# Side-chain replacements in a nanobody against a sigma factor domain

The target is an RNA polymerase sigma factor 70 region 4 type 2 domain-containing protein from Caulobacteraceae.

Target sequence: MHISTENLELGGEEPSSERVLIVREDLSNLLLALEDMPPRRREILLLNRLDGLSYSQLAVRYGVTVSAIEKQMMKAIAHIHTRMGSHSDRTKS

Starting nanobody (VHH): QVQLQESGGGLVQAGGSLRLSCTTSGFTFSLYGFSWFRQAPGEEREFVGAISARGGTTYYADSVKGRFTISRDNAKNTFYLQMNSLKTEDTAVYYCAAALFRMGPTKDPRAWDYWGQGTQVTVSS

Here is the predicted structure of the unmutated complex.
Amino acid sequence: MHISTENLELGGEEPSSERVLIVREDLSNLLLALEDMPPRRREILLLNRLDGLSYSQLAVRYGVTVSAIEKQMMKAIAHIHTRMGSHSDRTKS
Amino acid sequence: QVQLQESGGGLVQAGGSLRLSCTTSGFTFSLYGFSWFRQAPGEEREFVGAISARGGTTYYADSVKGRFTISRDNAKNTFYLQMNSLKTEDTAVYYCAAALFRMGPTKDPRAWDYWGQGTQVTVSS
């Protein structure tokens, strides 16, 4: 499982310098959020999103229910949303 | 706050065209893959097509391939569904959806992180 800045490159025409800077900052915040995430939750997220494993396949791999995988994915997305600068009280989000 | 909002729906005669837009806010648009689903009354949501988080690769359900085109505009935080050669069977509420890092298609609605409210498309004969 590999995450690098090259996998998140901007496509198409070269963007303005301001757009490039904003994307770089968001990418840095994303990488920090992934490093701060519990390793199994991160692995589940990346296997689903980058490697294309279904929730059913992940449930089999980890010996859990599909519902448990869904819960891990929801927690992963919430973690990233919070760390990407969303201003919210954790108990309300 | 994450928001997805569809627009461009309406009434059109069979054989006609419509362009739907999904405008987004509250997340970094360029990190997300996007999809369109549709739902006719009494039916489950049906996958229509998707565009990957990177590279602009598009995927389509067999029932719309060749007639529908998905595109995205990262500068406007908006992605689109161009629908041509519409059929009465295309009548449905169309929903846009987003998923972080989504590179390939998935027809499973549970695998999409955020959803819009839907826009009605009605194709008359």

The site is largely helical. It combines hydrophobic target residues, including Leu30, Leu50, Ile77 and Ile80, with polar and charged ones, including Asp26, Asn48, Arg49 and Glu70. The binder meets it mainly through CDR3, the third of its variable loops. Numbering runs sequentially along each chain and follows no antibody scheme.

All structures and binding effects here are computed, so experiments might show something different. Each step makes replacements in the reference, meaning the best design so far.

## Step 1: Phe101Leu

Set against the starting design, the Phe101Leu variant is predicted to bind far better. In CDR3, phenylalanine contacts the target's Leu8, Leu30, Leu46, Arg49 and Leu50, whereas leucine keeps only Leu30 and Arg49. The contacts alone do not explain the gain, but an aliphatic side chain may settle into this leucine-rich patch more easily than a rigid ring. The variant becomes the reference.

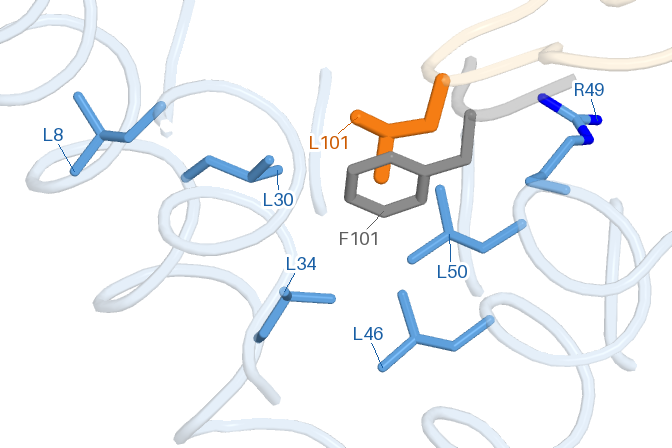
Phe101Leu, with the old side chain gray, the new one orange and target residues, including Leu30, Leu46 and Arg49, blue. Throughout, dashed lines are the polar contacts of just the one model drawn; some don't hold up in repeat predictions, and the text doesn't count them.

## Step 2: Gly55Asp/Leu100Val

The Gly55Asp/Leu100Val variant shows better predicted binding. Binder position 55, in CDR2, makes no lasting contact with the target before or after. In CDR3, Val100 retains the backbone hydrogen bond to the target's Arg49 but gives up leucine's contact with Ile77 and Ile80. No new contact accounts for the improvement, and neither replacement can be credited separately. Both are carried forward.

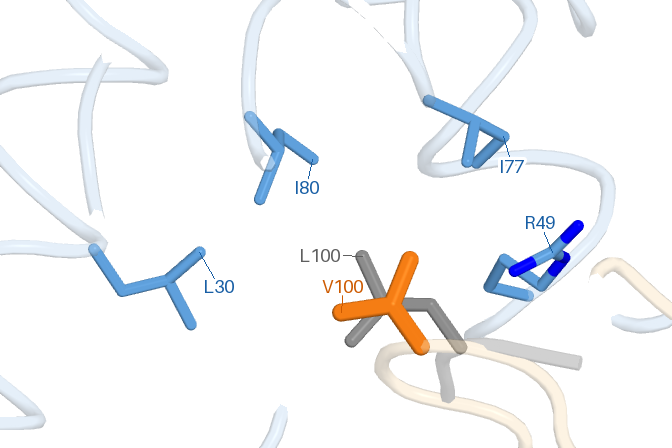
Leu100Val beside the target's Leu30, Arg49, Ile77 and Ile80.

## Step 3: Leu31Tyr/Asp113Phe

The binder is changed by Leu31Tyr/Asp113Phe, and what follows is a large loss of predicted binding. In the reference, Leu31 of CDR1 rests against the target's Leu30, while Asp113 of CDR3 forms a salt bridge with the target's Arg49 and touches Ile77. The variant cannot be placed reliably on the target. Losing the acid is a plausible cause, although either new ring could also crowd the interface. The pair is dropped.

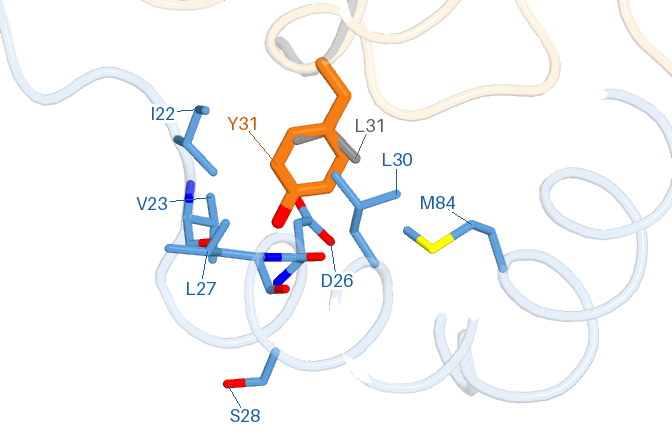
Leu31Tyr, with the variant laid onto the earlier design's pose, near the target's Ile22, Asp26, Leu30 and Met84.

## Step 4: Ser30Val/Arg102Asp

Ser30Val/Arg102Asp appears to impair modelled binding severely. In CDR1, Val30 makes firmer contact with the target's Val23 than serine does. In CDR3, Arg102 hydrogen-bonds to the side chain and backbone of the target's Asn48 and lies along Arg49, whereas Asp102 only grazes Arg49. The binder shifts, its Ala111 gaining a backbone hydrogen bond to Arg49 and its Leu31 leaving the target's Leu30.

An acid might seem a better neighbour for Arg49 than another arginine, but reaching Asn48 may matter more than avoiding like charges. Neither replacement is kept.

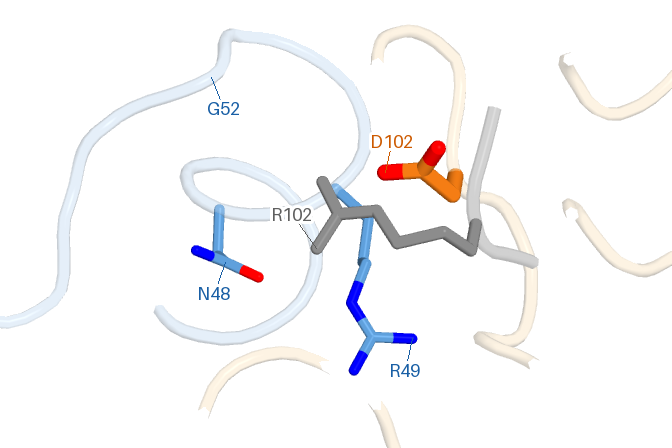
Arg102Asp with the target's Asn48, Arg49 and Gly52.

## Step 5: Asp113Trp

The predicted effect of Asp113Trp on binding is strongly negative. Aspartate pairs with the target's Arg49 next to Ile77, and with tryptophan in its place no dependable binding arrangement emerges. A large ring could in principle cover the isoleucine, but it offers the arginine no negative charge. Bulk, lost charge or both may be responsible. The reference keeps Asp113.

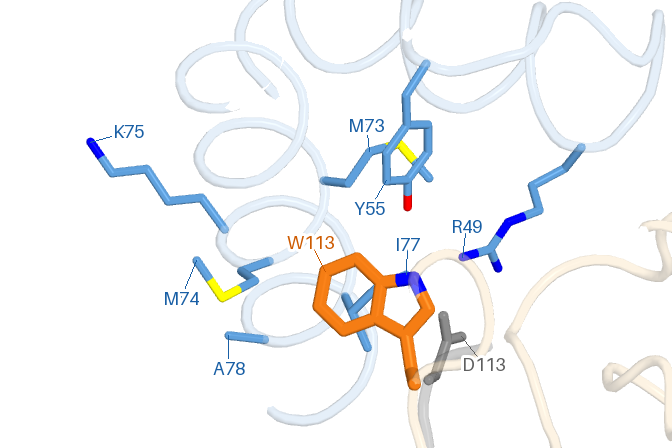
Asp113Trp, with the variant laid onto the earlier design's pose, among the target's Arg49, Tyr55, Met74 and Ile77.

## Step 6: Asp113Gln

Compared with the reference, the Asp113Gln variant is computed to bind far less well. Its position on the target is again uncertain. Glutamine is polar and much smaller than tryptophan, yet it cannot form a salt bridge with the target's Arg49 either. This points to the missing charge, more than bulk, as the shared problem. Aspartate stays.

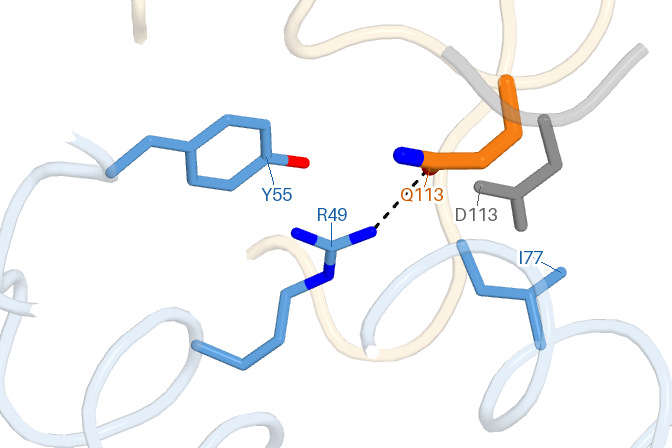
Asp113Gln with the target's Arg49, Tyr55 and Ile77.

## Step 7: Arg102Gln/Met103Leu

The Arg102Gln/Met103Leu variant shows poorer predicted binding. Gln102 still lies against the target's Arg49 but lacks arginine's hydrogen bonds to Asn48. Next along CDR3, Leu103 behaves like methionine, bonding backbone to backbone with the target's Arg49 and touching Leu50. The binder also moves, drawing its Leu101 away from Arg49. The lost bonds to Asn48 are the likelier cause, though the replacements are not tested apart. Both are set aside.

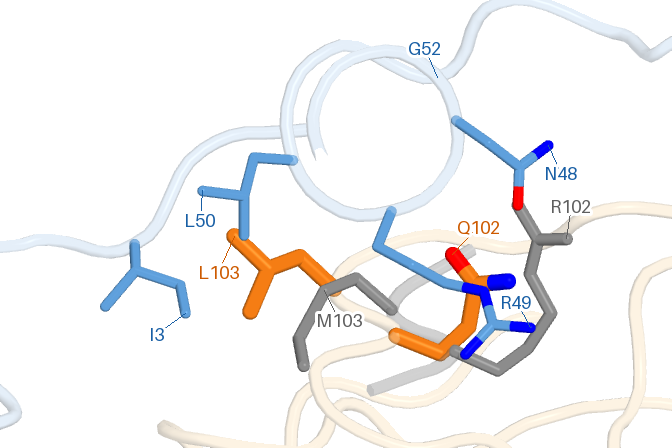
Arg102Gln/Met103Leu near the target's Asn48, Arg49 and Leu50.

## Step 8: Ala111Glu

The binder receives Ala111Glu, and the predicted result is stronger binding. Alanine at this CDR3 position simply touches the target's Tyr55. Glutamate keeps that contact and adds hydrogen bonds to the target's Asn48 and the backbone of Tyr55, a likely benefit of a longer side chain tipped with hydrogen-bond acceptors.

As the pose adjusts, the binder's framework residue Arg72 meets the target's Val20, and the binder's Arg110 loses its backbone hydrogen bond to Tyr55. Ala111Glu joins the reference.

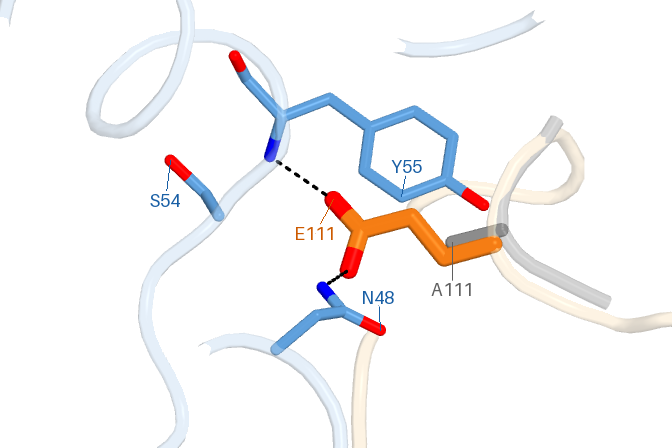
Ala111Glu with the target's Asn48, Ser54 and Tyr55.

## Step 9: Leu101Met

Leu101Met appears to leave predicted binding about the same. Methionine retains leucine's contacts with the target's Leu30 and Arg49 and extends to Leu8, Leu34, Leu45 and Leu46. Meanwhile the binder shifts, separating its Leu31 from the target's Ile22 and its Arg72 from Val20. These changes may offset one another. Either aliphatic residue seems to suit the patch, and Leu101 remains.

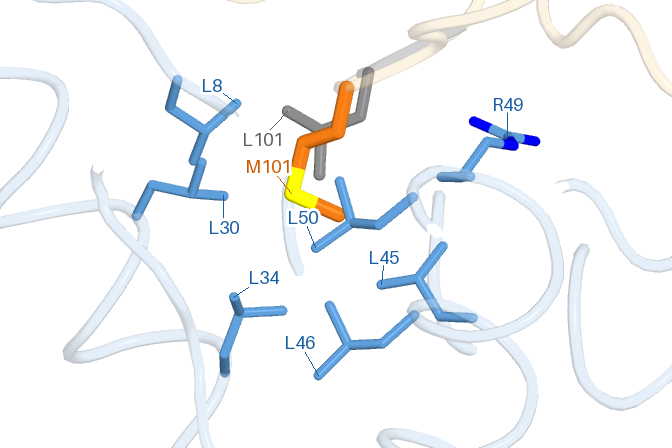
Leu101Met among the target's Leu8, Leu30, Leu34, Leu45, Leu46 and Arg49.

## Step 10: Gly26His

The effect of Gly26His on computed binding is negative. This CDR1 glycine only brushes the target's His81, and histidine finds no stable partner. In the altered pose, the binder's Thr28, Ser30 and Leu31 meet the target's Val23, Leu10 and Leu27 respectively, while contacts with the target's Ile22 and Val20 disappear. The exchange does not clearly explain the loss; glycine may permit a loop shape that histidine disfavors. Gly26 is retained.

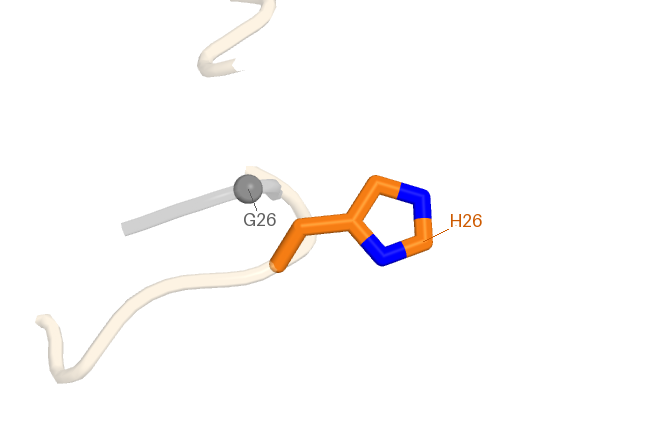
Gly26His, with the old binder laid onto the new pose and no target residue near enough to draw.

## Step 11: Leu31Val

When the Leu31Val variant is set against the reference, their predicted binding is hard to tell apart. The shorter valine still reaches the target's Leu30 but no longer Ile22. The binder repositions, bringing its Thr28 against the target's Met84 and taking its Arg72 off Val20. A smaller hydrophobic residue seems sufficient here but brings no advantage, so Leu31 stays.

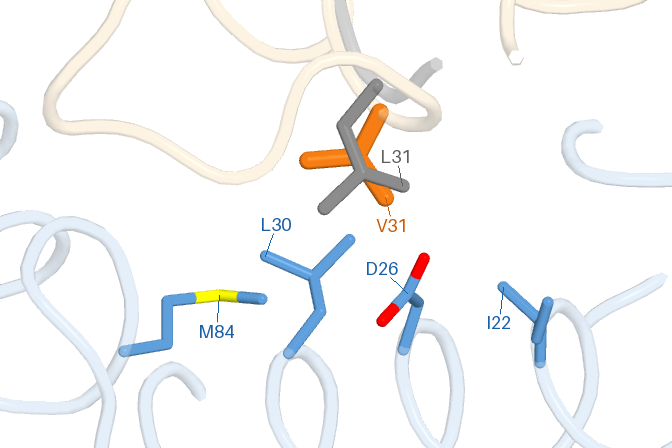
Leu31Val with the target's Ile22, Asp26, Leu30 and Met84.

## Step 12: Val100Gln

The Val100Gln variant shows weaker modelled binding. Glutamine preserves the backbone hydrogen bond to the target's Arg49 and adds contact with Ile80, while the binder's Arg72 parts from the target's Val20. Placing an amide beside a hydrophobic residue may cost more in lost hydration than the added contact returns. The reference keeps valine.

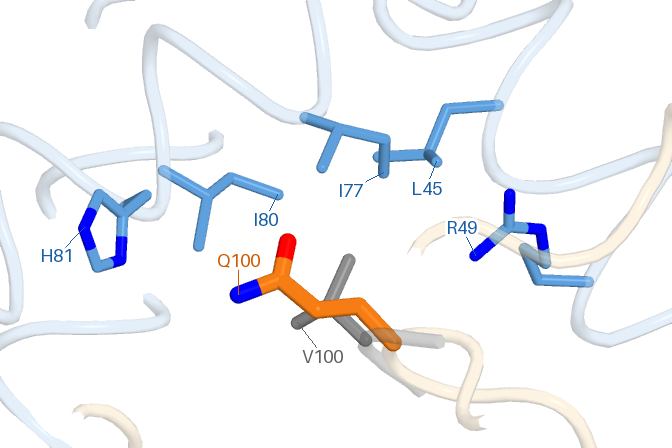
Val100Gln near the target's Arg49, Ile77, Ile80 and His81.

## Step 13: Asp113Trp

The binder, now carrying Glu111, is changed by Asp113Trp, and a steep fall in predicted binding follows. Tryptophan maintains contact with the target's Ile77, but the salt bridge to Arg49 is gone. The pose shifts too, costing Glu111 its hydrogen bond to the backbone of the target's Tyr55 and removing contacts with the target's Ile22 and Val20. A nearby acid apparently cannot stand in for Asp113, which is retained.

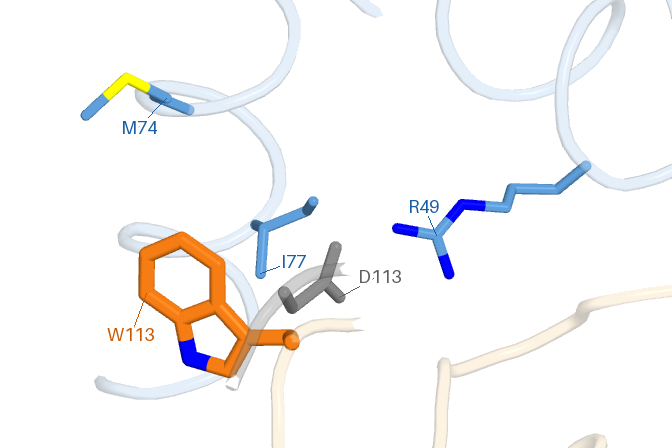
Asp113Trp with the target's Arg49, Met74 and Ile77.

## Step 14: Met103Ile

Met103Ile appears to have essentially no effect on predicted binding. Like methionine, isoleucine bonds through its backbone to that of the target's Arg49 and sits against Leu50. Elsewhere, the binder's Arg54 gains contact with the target's Asn7, and its Arg72 loses Val20. A main-chain bond with simple hydrophobic packing probably leaves some freedom in side-chain shape. The reference is unchanged.

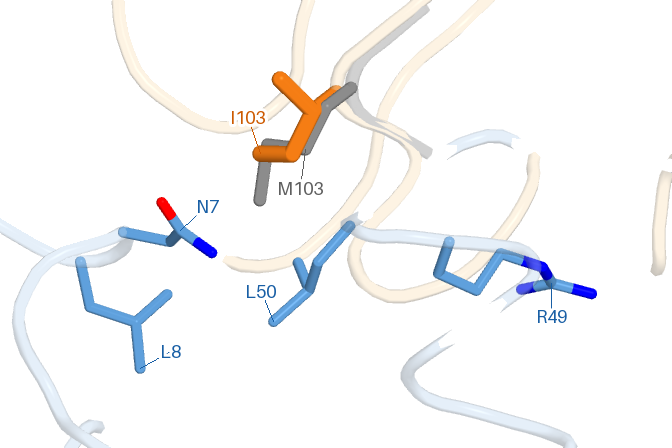
Met103Ile beside the target's Asn7, Leu8, Arg49 and Leu50.

## Step 15: Arg102Gly

The expected effect of Arg102Gly on binding is negative. Glycine loses the hydrogen bonds to the target's Asn48 and hardly reaches Arg49. The binder moves, and although its Arg110 regains a backbone hydrogen bond to the target's Tyr55, its Met103 loses the one to Arg49. Contacts with the target's Ile22 and Val20 also go. This single replacement suggests that Arg102 helps seat the loop despite the neighbouring positive charge, and the arginine stays.

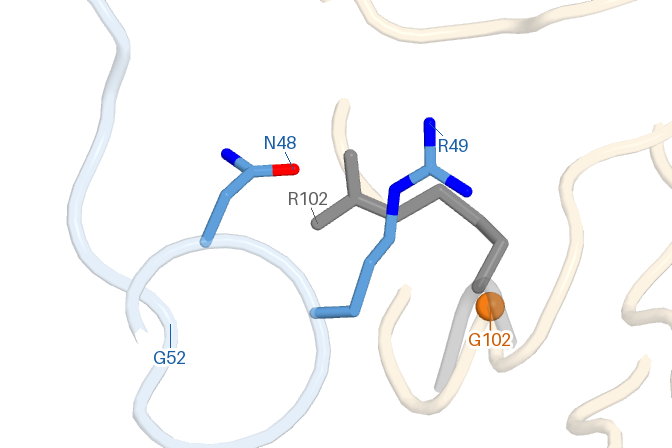
Arg102Gly with the target's Asn48, Arg49 and Gly52.

## Step 16: Glu111Tyr

Weighed against the reference, the Glu111Tyr variant is far inferior in predicted binding. Tyrosine still touches the target's Tyr55 and bonds to its backbone, but the hydrogen bond to Asn48 is lost. The binder's Met103 also loses its backbone bond with the target's Arg49, and its Leu31 leaves Ile22. A bulky, neutral ring seems unable to link Asn48 and Tyr55 as the carboxylate does, and may disturb the rest of the loop. Glu111 remains.

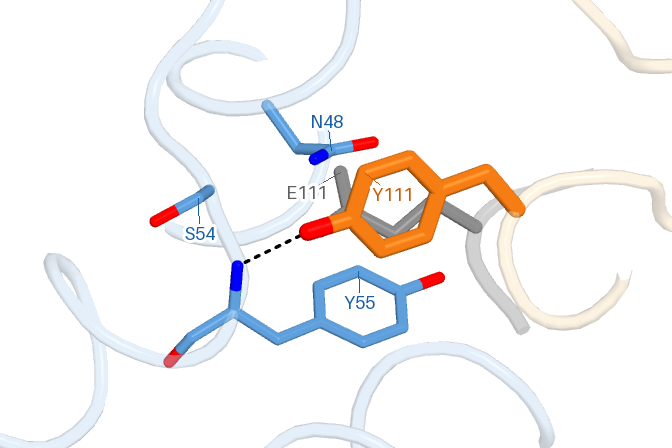
Glu111Tyr with the target's Asn48, Ser54 and Tyr55.

## Step 17: Ala99Tyr

The Ala99Tyr variant shows much poorer predicted binding. Alanine at this CDR3 position makes only glancing contact with the target's Arg49, and the variant yields no trustworthy pose from which to read new contacts. One possibility is that there is no room for a ring so close to where the loop gathers around Arg49. The replacement is dropped.

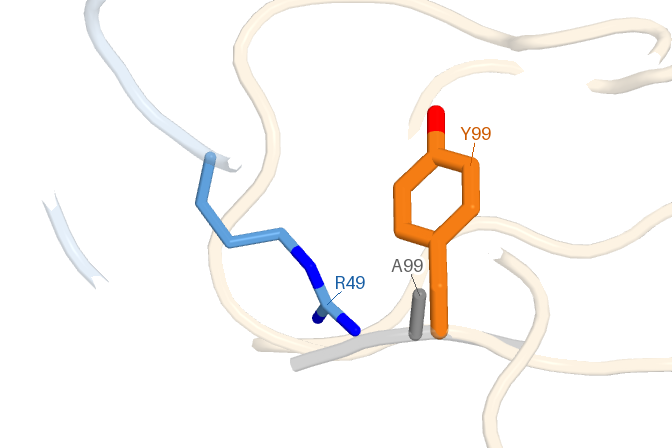
Ala99Tyr beside the target's Arg49.

## Step 18: Thr28His/Gly56Tyr

The binder is changed by Thr28His/Gly56Tyr, with little net effect on predicted binding. In CDR1, His28 keeps threonine's contact with the target's Asp26, adds a hydrogen bond to it and reaches Met84 and Arg90. In CDR2, Gly56 skims the target's Glu18 and Val20, whereas Tyr56 lies against Glu13.

The pose changes, letting the binder's Arg54 bond backbone to backbone with the target's Gly12, while contacts with the target's Ile22 and Val20 are lost. Gains and losses may cancel, and neither replacement is adopted.

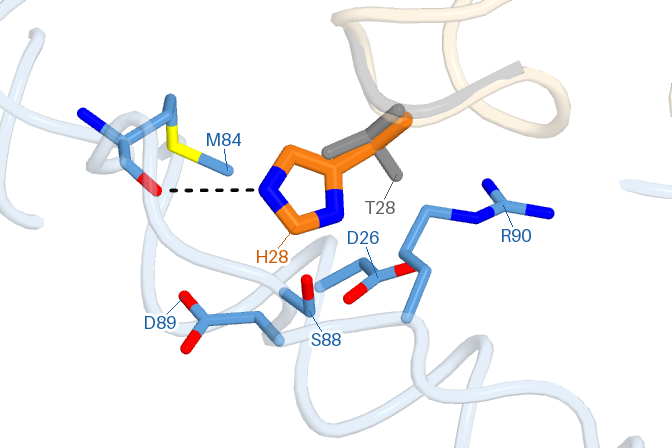
Thr28His near the target's Asp26, Met84 and Arg90.

## What this target wants from a binder

The best design of the series is the reference from step 8. It carries Gly55Asp/Leu100Val/Leu101/Ala111Glu, with Leu101 replacing the original phenylalanine, and is predicted to bind far better than the start, in a confidently modelled pose.

Final sequence: QVQLQESGGGLVQAGGSLRLSCTTSGFTFSLYGFSWFRQAPGEEREFVGAISARDGTTYYADSVKGRFTISRDNAKNTFYLQMNSLKTEDTAVYYCAAAVLRMGPTKDPREWDYWGQGTQVTVSS

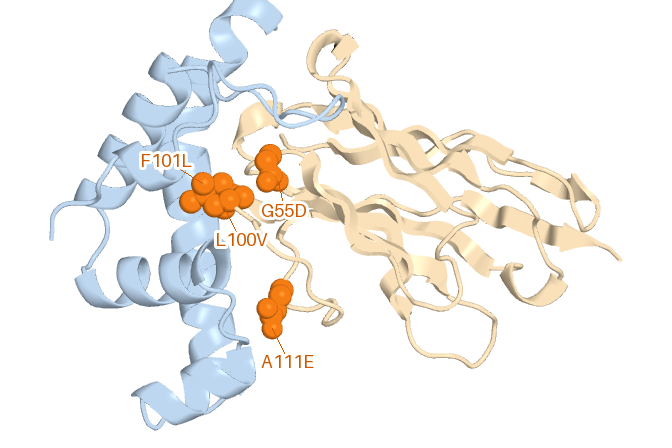
The final complex, with the target pale blue, the binder pale orange and side chains that differ from the start as orange spheres.

The predictions favor a CDR3 built around the target's Asn48 and Arg49. On the binder, that means aspartate at 113 for the salt bridge to Arg49, glutamate at 111 to link Asn48 with the backbone of the target's Tyr55, and arginine at 102 to hydrogen-bond with Asn48. The backbones of binder residues 100 and 103 also hold Arg49.

Around this polar core, the predictions favor aliphatic binder residues: leucine or methionine at 101 and leucine or valine at 31, both facing the target's Leu30, and methionine or isoleucine at 103 against Leu50. Valine is preferred to glutamine at 100. The binder's Arg110 pairs with the target's Glu70 and its Tyr114 touches Ile77, though neither is varied here.

The predictions disfavor removing the charge at binder position 113, shortening Arg102, putting histidine in place of Gly26, and the aromatic residues tried at 99, 101, 111 and 113. A wider spread of contacts does not by itself improve predicted binding, which seems to depend more on keeping the polar network at the target's Asn48 and Arg49 intact.